User: Which surface of the target, a bacterial DUF5348 domain-containing protein, does this antibody Fv cover?

Target: MSKVVSQIRYDELSDRMVLDGRDLHCGDCFEVLVCNGLNGSRPEWIETRIEYGEVWFLVGLSGYQISGLFARW

Starting design: VH: QVQLVQSGAEVKKPGASVKVSCKASGYTFTNYSITWVRQAPGQGLEWMGWITPKRGRTNYAQRLQGRVTMTTDTSTSTAYMELRSLRSDDTAVYYCARRDGSITTGNPAGLVPWGQGTLVTVSS VL: DIQMTQSPSSLSASVGDRVTITCRASQSIGDVLNWYQQKPGKAPKLLISAASYLQSGVPSRFSGSGSGTDFTLTISSLQPDDFATYYCQQFDNGISTFGQGTKLEIK

Computed backbone of the complex, before any changes:
């Protein structure tokens, strides 16, 4: 069964990133679709973990805006 | 253009307090955190803490806990850092800087831009 | 807190030299490391974010590499304008630490 792909978004009311209609929490793991630049524009699915500190961030993916990334569980 | 402009130099006696202002322009103030960094004469950079203006969340360096307060006034797009119970070793240039990477987009990066710095001298 | 140790603490080099400055973290920080340049009397200037991403307007002779605990700033051909002190900075889930700095003097 294919994983559901949706875009991560910021929800003002909860102050959380949201994926597939669900609030994200620290330690949640999922895949995001990113272009790493080394192979031009070819996108790859990369496993990552979201954390919350000063702002929300994805471990190992410091160069990317989170809001708007395509992601899947 | 994104700018941070700080208040002028201050001379204080031990035991006093100082409040440094940092006025932001050229961007949506509430979407970015402000970091405060100080530098004693001839020394390196010391992280003091950050504030997120939208919700007033703060985090302070452990060694400054209890003496520092960071606030914002969103109506004037201004961040403030207050340091109380000043000691001679608090003599430093105090910088504000904006964290690149907005609260709404996530994934913070480096500090850009920086304010021009505010010299605070603590002497008897 | 994570401690950041830079080496060397100071160095002298000639125009045209390749210069390497290193920064070591006391524990793994992934790629969440920034490099700054500071000239006397000025605020620091961001050079590199996320270990290797060159900030807009920074000359291409600057590059960064590394991940985990060991990070390097390289100036491929030193210019007179590069006289400055260089700082690395890590940040984590709320706390940030600067290295102690590396003073680069031009012969």
């Amino acid at each position: 069964m294919s994983k559901v792909v949706s875009q991560i978004r910021y929800d003002e009311l909860s102050d959380r990133m949201v994926l597939d209609g669900r609030d994200l929490h620290c330690g949640d793991c999922f895949e995001v679709l990113v272009c790493n630049g080394l192979n031009g524009s070819r996108p790859e699915w990369i496993e990552t973990r979201i954390e919350y500190g000063e702002v929300w961030f994805l471990v190992g993916l410091s160069g990317y805006q989170i809001s708007g990334l395509f992601a899947r569980w | 253009q994104v700018q941070l402009v700080q208040s002028g130099a201050e001379v204080k006696k031990p035991g006093a307090s100082v409040k440094v202002s940092c006025k932001a322009s050229g961007y949506t103030f509430t979407n970015y955190s402000i970091t405060w960094v100080r530098q004693a004469p001839g020394q390196g950079l010391e992280w003091m803490g950050w504030i997120t203006p939208k919700r007033g969340r703060t985090n302070y360096a452990q060694r400054l806990q209890g003496r520092v307060t960071m606030t914002t006034d969103t109506s004037t797009s201004t961040a403030y850092m207050e340091l109380r119970s000043l000691r001679s070793d608090d003599t430093a240039v105090y910088y504000c800087a904006r964290r690149d990477g907005s609260i709404t987009t996530g994934n913070p990066a480096g500090l850009v831009p920086w304010g021009q710095g505010t010299l605070v001298t603590v002497s008897s | 807190d994570i401690q950041m140790t830079q080496s060397p603490s100071s160095l002298s080099a000639s125009v045209g030299d390749r210069v390497t400055i290193t920064c070591r973290a006391s524990q793994s920080i992934g790629d969440v490391l920034n490099w700054y340049q500071q000239k006397p009397g000025k605020a620091p200037k961001l050079l590199i974010s996320a270990a290797s991403y060159l900030q807009s307007g920074v000359p291409s002779r600057f590059s960064g590499s590394g991940s985990g605990t060991d990070f390097t700033l390289t100036i491929s051909s030193l210019q007179p304008d590069d006289f400055a002190t260089y700082y690395c900075q890590q940040f984590d889930n709320g706390i940030s630490t600067f290295g102690q700095g590396t003073k680069l003097e031009i012969k």

Model: It covers strands and loops from Tyr52 to Ser67, plus a neighbouring patch around Tyr10, Glu12 and Asp15. All structures and binding effects here are computed, not measured. Numbering is sequential along each chain; binder residues carry VH or VL, and the rest are the target's. Each step is compared with the reference, the best design so far.

User: Do VH T52S and VL V32A make the binder stick better?

Model: Yes, predicted binding improves, and both enter the reference. Neither smaller side chain adds a contact, but VL Asp31 gains contacts with Gly60 and the Ser62 backbone. Trimming may let neighbours settle closer.

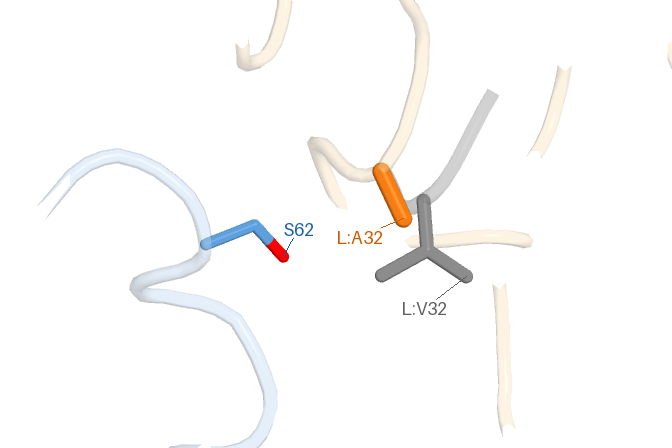
VL V32A near Ser62, with the old side chain gray, the new orange and target residues blue. Here and below, any dashes link polar atoms that lie close in one sampled model; the text goes by what most predictions agree on, which may be fewer bonds.

User: Would you expect VH S102P, T104N and P108G to destabilise the complex?

Model: Yes, probably severely. VH Asn104 preserves the Tyr10 and Ser67 contacts, but Tyr64 loses both VH Pro108 and VL Tyr53 as partners. Moving a rigid proline may also reshape CDR-H3.

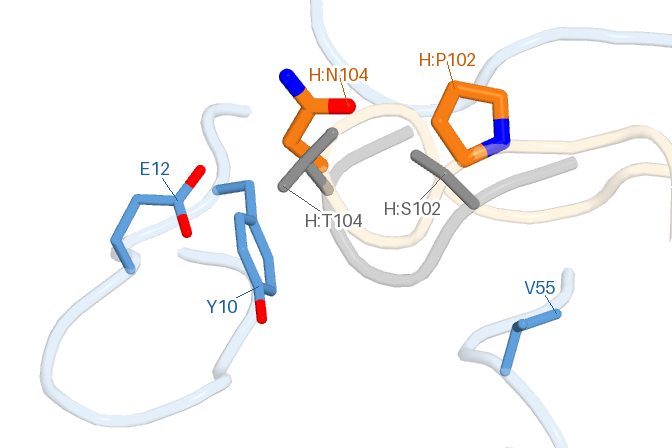
VH T104N and S102P with Tyr10, Glu12 and Val55.

User: Might the variant with VH R55E and VL D31P bind more poorly?

Model: Yes, much poorer binding is expected, with a shifted pose. VL Pro31 forfeits the aspartate's hydrogen bonds to Ser62, and VH Glu55 brings negative charge where arginine lay near acidic Asp15.

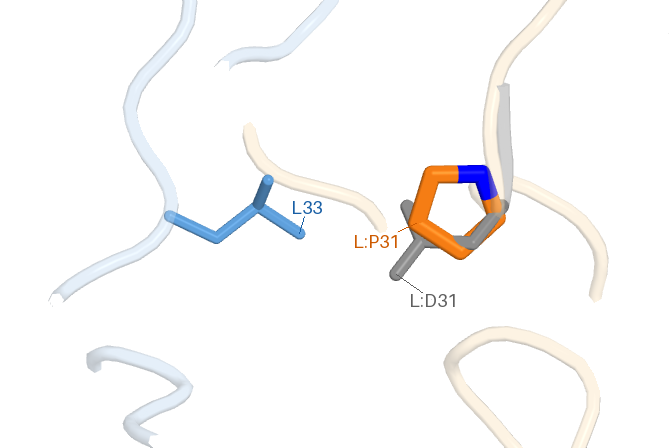
VL D31P with Leu33, the old binder overlaid on the new pose.

User: With VH I103L, T105N and P108F, is the binder tighter or looser?

Model: Far looser, by prediction, and no reliable pose emerges. In the reference, VH Thr105 pairs its backbone with Ile66 and Ser67, and VH Pro108 rests on Tyr64. That loop arrangement may be disrupted.

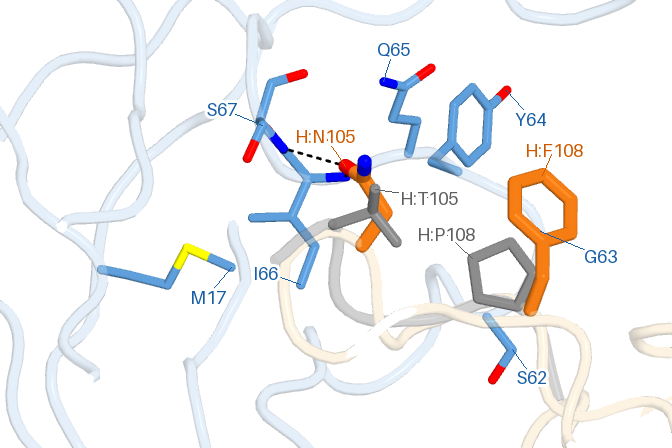
VH T105N and P108F with Met17 and Ser62 through Ser67.

User: True or false: VL Y53T and F91N would favor binding.

Model: False; they are predicted to disfavor it strongly. VL Tyr53 lies against Gly37, Gly63 and Tyr64, and VL Phe91 against Ser62. The small polar replacements lose these contacts, probably for lack of reach.

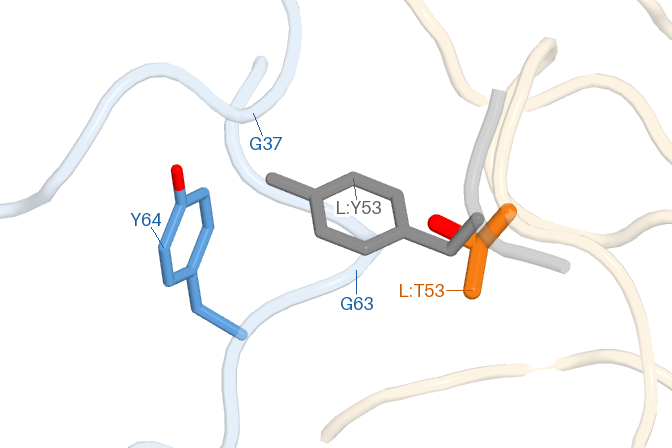
VL Y53T with Gly37, Gly63 and Tyr64.

User: Is complex formation favored or disfavored by VH I103Y and VL D31T?

Model: Disfavored in the model. VH Tyr103 gains packing on Val55, but VL Thr31 gives up the Ser62 hydrogen bonds, which may outweigh it.

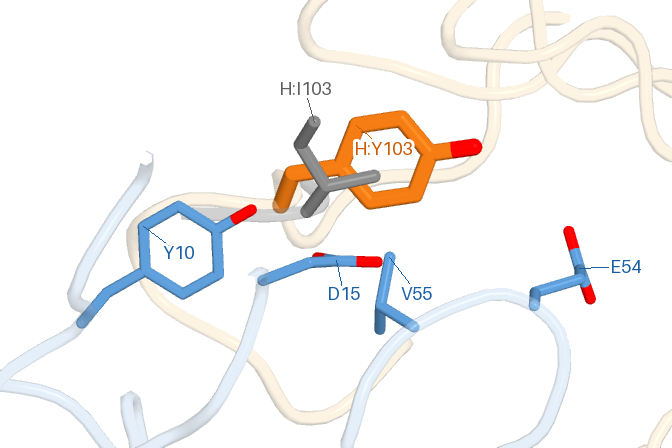
VH I103Y with Tyr10, Asp15, Glu54 and Val55.

User: Do VH I103P and N107S improve binding?

Model: No, predicted binding is much worse, and the pose is uncertain. VH Asn107 hydrogen-bonds to the backbone at Trp56, Leu58, Leu61 and Tyr64. Serine may be too short for that network, while proline could distort the loop.

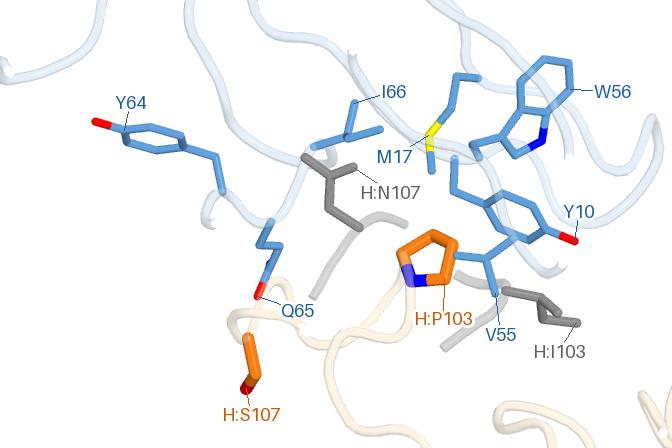
VH N107S and I103P overlaid on the earlier pose, with Tyr10, Met17, Val55, Trp56 and Tyr64 through Ile66.

User: Would VH R55K and R99L destabilise the complex?

Model: Yes, probably greatly, and the model cannot place the binder with confidence. Lysine keeps the charge near Asp15, but leucine cannot reproduce the salt bridge from VH Arg99 to Glu54, making it the likelier culprit.

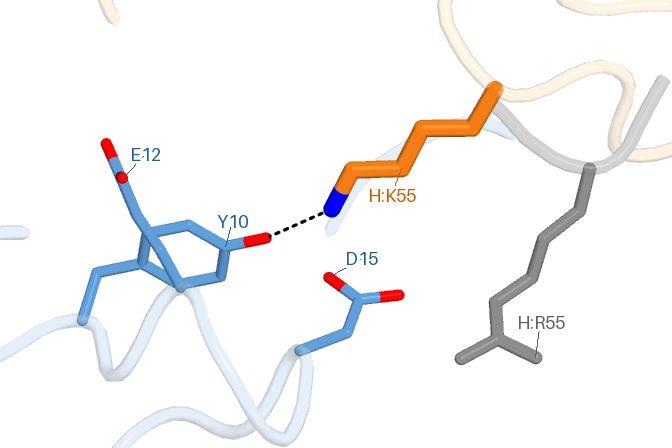
VH R55K with Tyr10, Glu12 and Asp15.

User: Might VH R99W with VL Y53F bind more poorly?

Model: Yes, far poorer binding is expected, again without a dependable pose. Tryptophan removes the charge facing Glu54, and phenylalanine lacks the hydroxyl available for hydrogen bonds to Gly37 and Tyr64.

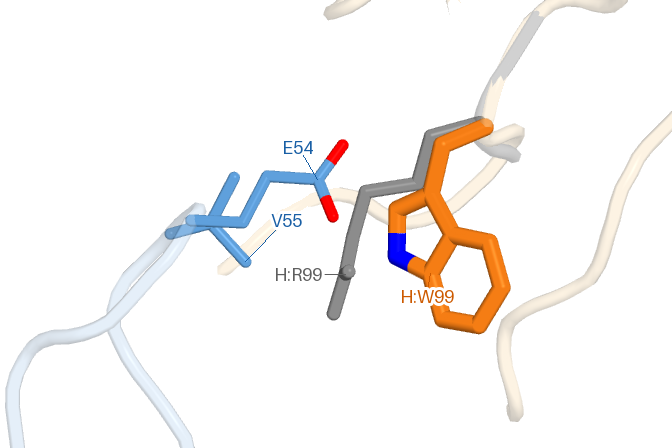
VH R99W overlaid on the earlier pose, with Glu54 and Val55.

User: Is the variant with VH T104Q, VH N107L and VL S96R tighter or looser?

Model: Tighter, by prediction, and it becomes the reference. VL Arg96 adds a second salt bridge to Glu54, where serine made no lasting contact. The pose shifts: VH Gln104 lies against Glu12 instead of Tyr10, and VH Leu107 trades the asparagine's hydrogen bonds for packing along Gly63, Tyr64 and Gln65. That network is thus dispensable here, though no single replacement can take the credit.

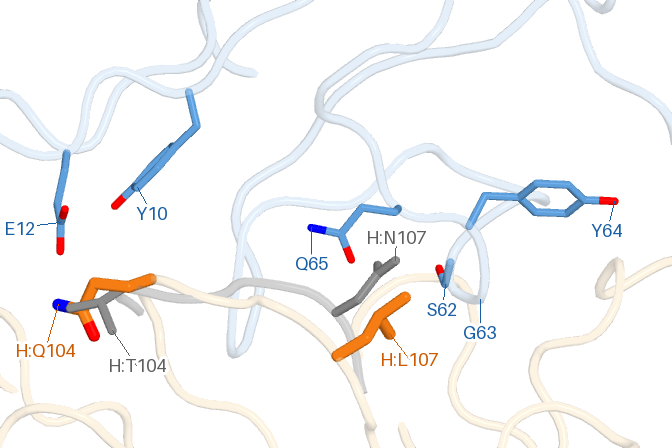
VH N107L and T104Q with Tyr10, Glu12 and Ser62 through Gln65, the old binder overlaid on the new pose.

User: True or false: VH G106P and VL D31N would favor binding.

Model: True in the model, and both join the reference. VH Pro106 presses on Val55, which glycine only grazes, and may stiffen the loop. VL Asn31 keeps the aspartate's contact with Gly63 and adds Tyr64.

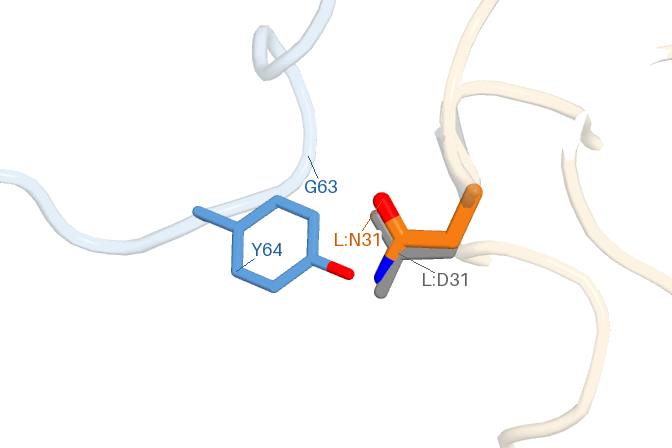
VL D31N with Gly63 and Tyr64.

User: Is complex formation favored by VH S52I and VL N31R?

Model: It is predicted to be strongly disfavored. VH Ile52 now leans on Glu54, and the VH Arg99 salt bridge disappears, perhaps through crowding. VL Arg31 retains Tyr64 but loses Gly63.

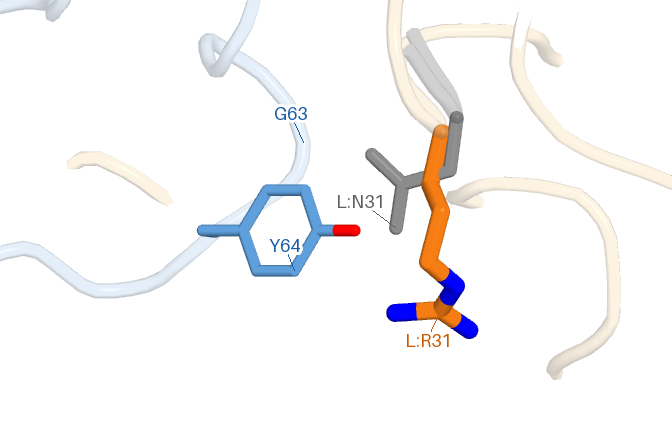
VL N31R with Gly63 and Tyr64.

User: Do VH K54R and VL D92R make the binder stick better?

Model: No, modelled binding is much worse. VH Arg54 leaves Asp15 for a salt bridge with Glu12 and a hydrogen bond to Tyr10. However, VL Arg92 loses the aspartate's hydrogen bonds to Gly60 and Ser62, which seem to need a short acceptor.

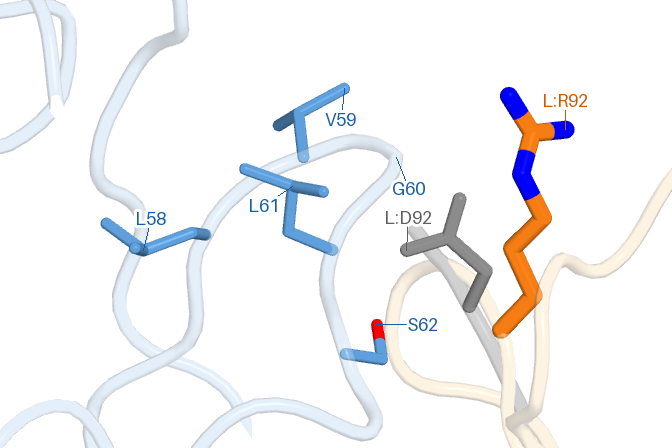
VL D92R with Leu58 through Ser62.

User: Would you expect VL I29Q and F91Y to destabilise the complex?

Model: Yes, it is likely destabilised. Their own contacts hardly change, so the cause is unclear, though VL Gly30 loses its backbone hydrogen bond to Gly60 and VL Asn31 leaves Tyr64.

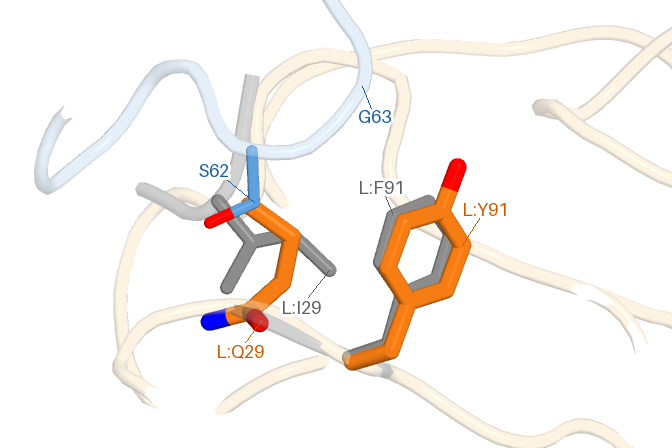
VL F91Y and I29Q with Ser62 and Gly63.

User: Might VH S102R with L107R bind more poorly?

Model: Yes, much poorer binding is expected. VH Arg102 gains a salt bridge to Glu12, but VH Arg107 abandons the leucine's packing along Gly63 to Gln65, and the bridge from VH Arg99 to Glu54 breaks.

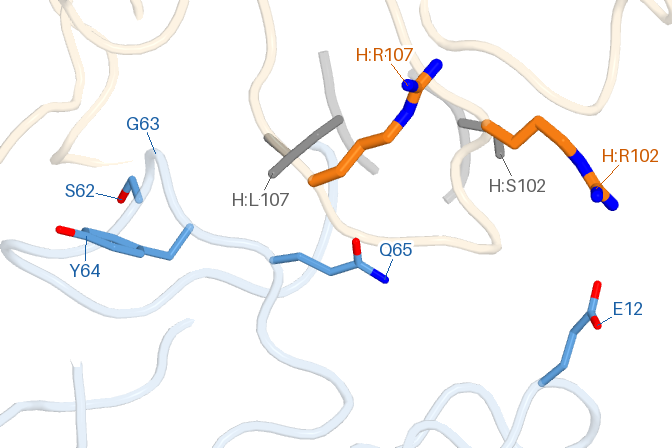
VH L107R and S102R with Glu12 and Ser62 through Gln65.

User: With VL G30D and N93S, is the binder tighter or looser?

Model: Looser, by prediction. VL Asp30 reaches Leu61 and hydrogen-bonds to Tyr64, but the glycine's backbone bond to Gly60 goes, as does the contact of VL Asn31 with Tyr64. VL Ser93, like the asparagine, only skims the target.

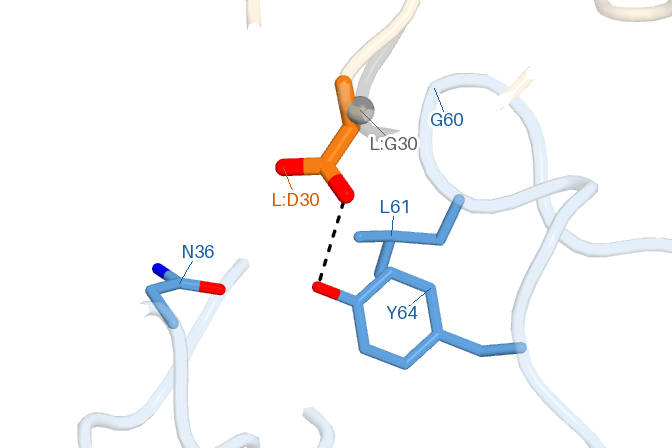
VL G30D with Asn36, Gly60, Leu61 and Tyr64.

User: True or false: VH Q104Y, VL A32V and VL N93G would favor binding.

Model: False; they should strongly disfavor it. VH Tyr104 adds Tyr10 packing, and the VL replacements touch the target only lightly. The cost may be indirect, since hydrogen bonds from VH Ser33 to Glu54 and VL Gly30 to Gly60 vanish.

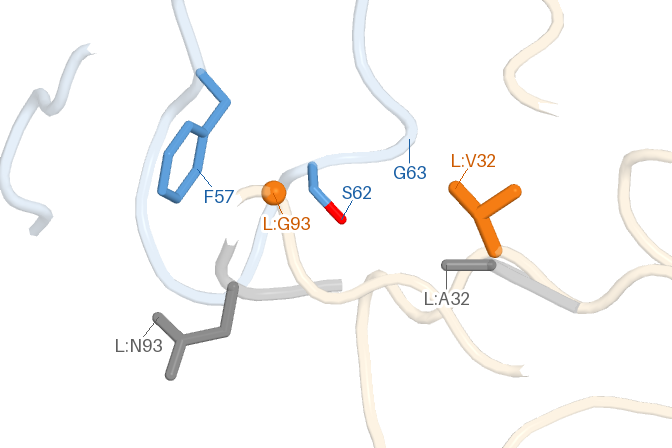
VL N93G and A32V with Phe57, Ser62 and Gly63, the old binder overlaid on the new pose.

User: Is complex formation favored or disfavored by VH L107W and VL D92Y?

Model: Strongly disfavored in the model. VH Trp107 keeps the leucine's packing and adds a hydrogen bond to Gly63. VL Tyr92 loses the aspartate's side-chain hydrogen bonds, again suggesting that this spot prefers a compact acceptor.

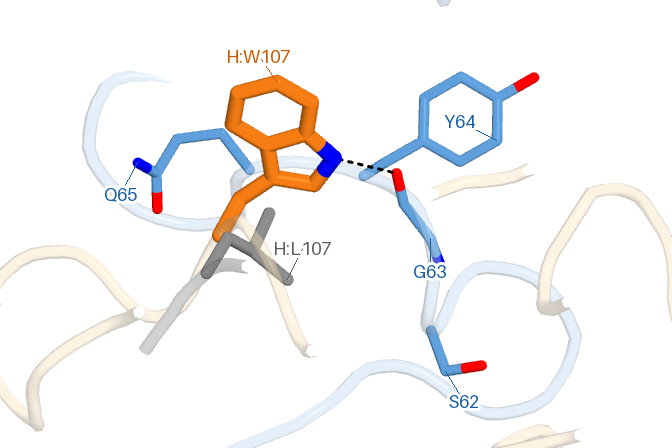
VH L107W with Ser62 through Gln65.

User: Which design is best overall, and what does this target want?

Model: The best carries VH T52S, T104Q, G106P and N107L with VL D31N, V32A and S96R. It is predicted to bind far better than the start, with a confidently modelled interface.

Final design: VH: QVQLVQSGAEVKKPGASVKVSCKASGYTFTNYSITWVRQAPGQGLEWMGWISPKRGRTNYAQRLQGRVTMTTDTSTSTAYMELRSLRSDDTAVYYCARRDGSIQTPLPAGLVPWGQGTLVTVSS VL: DIQMTQSPSSLSASVGDRVTITCRASQSIGNALNWYQQKPGKAPKLLISAASYLQSGVPSRFSGSGSGTDFTLTISSLQPDDFATYYCQQFDNGIRTFGQGTKLEIK

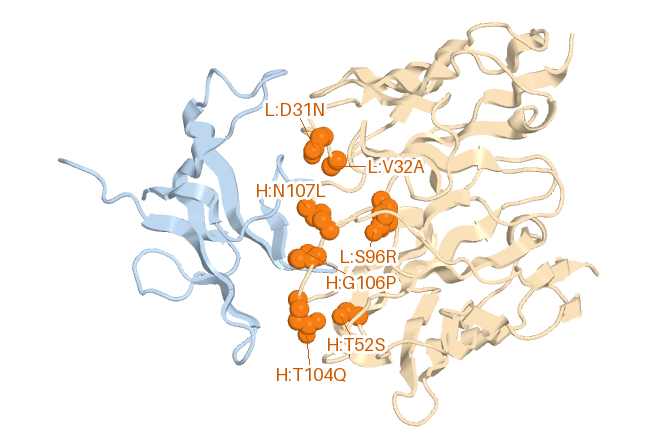
The final complex, target pale blue and binder pale orange, with side chains that differ from the start as orange spheres.

The predictions favor surrounding Glu54 with positive charge from VH Arg99 and VL Arg96, supported by VH Ser33 and Trp50. Basic VH Lys54 and Arg55 face Asp15, while VH Arg57 lies on Tyr52. Nonpolar VH Pro106 and Leu107 suit Val55 and the stretch from Gly63 to Gln65. The loop from Gly60 to Tyr64 appears to want close partners: glycine at VL 30, asparagine at VL 31, phenylalanine at VL 91 and aspartate at VL 92.

Because the replacements come in groups, individual preferences remain inferences. The predictions argue against removing the charge at VH 99, enlarging VH Ser52 or VL Ala32, putting bulky residues at VL 92, or gaining peripheral contacts at the expense of those with Glu54 and the Gly60 loop.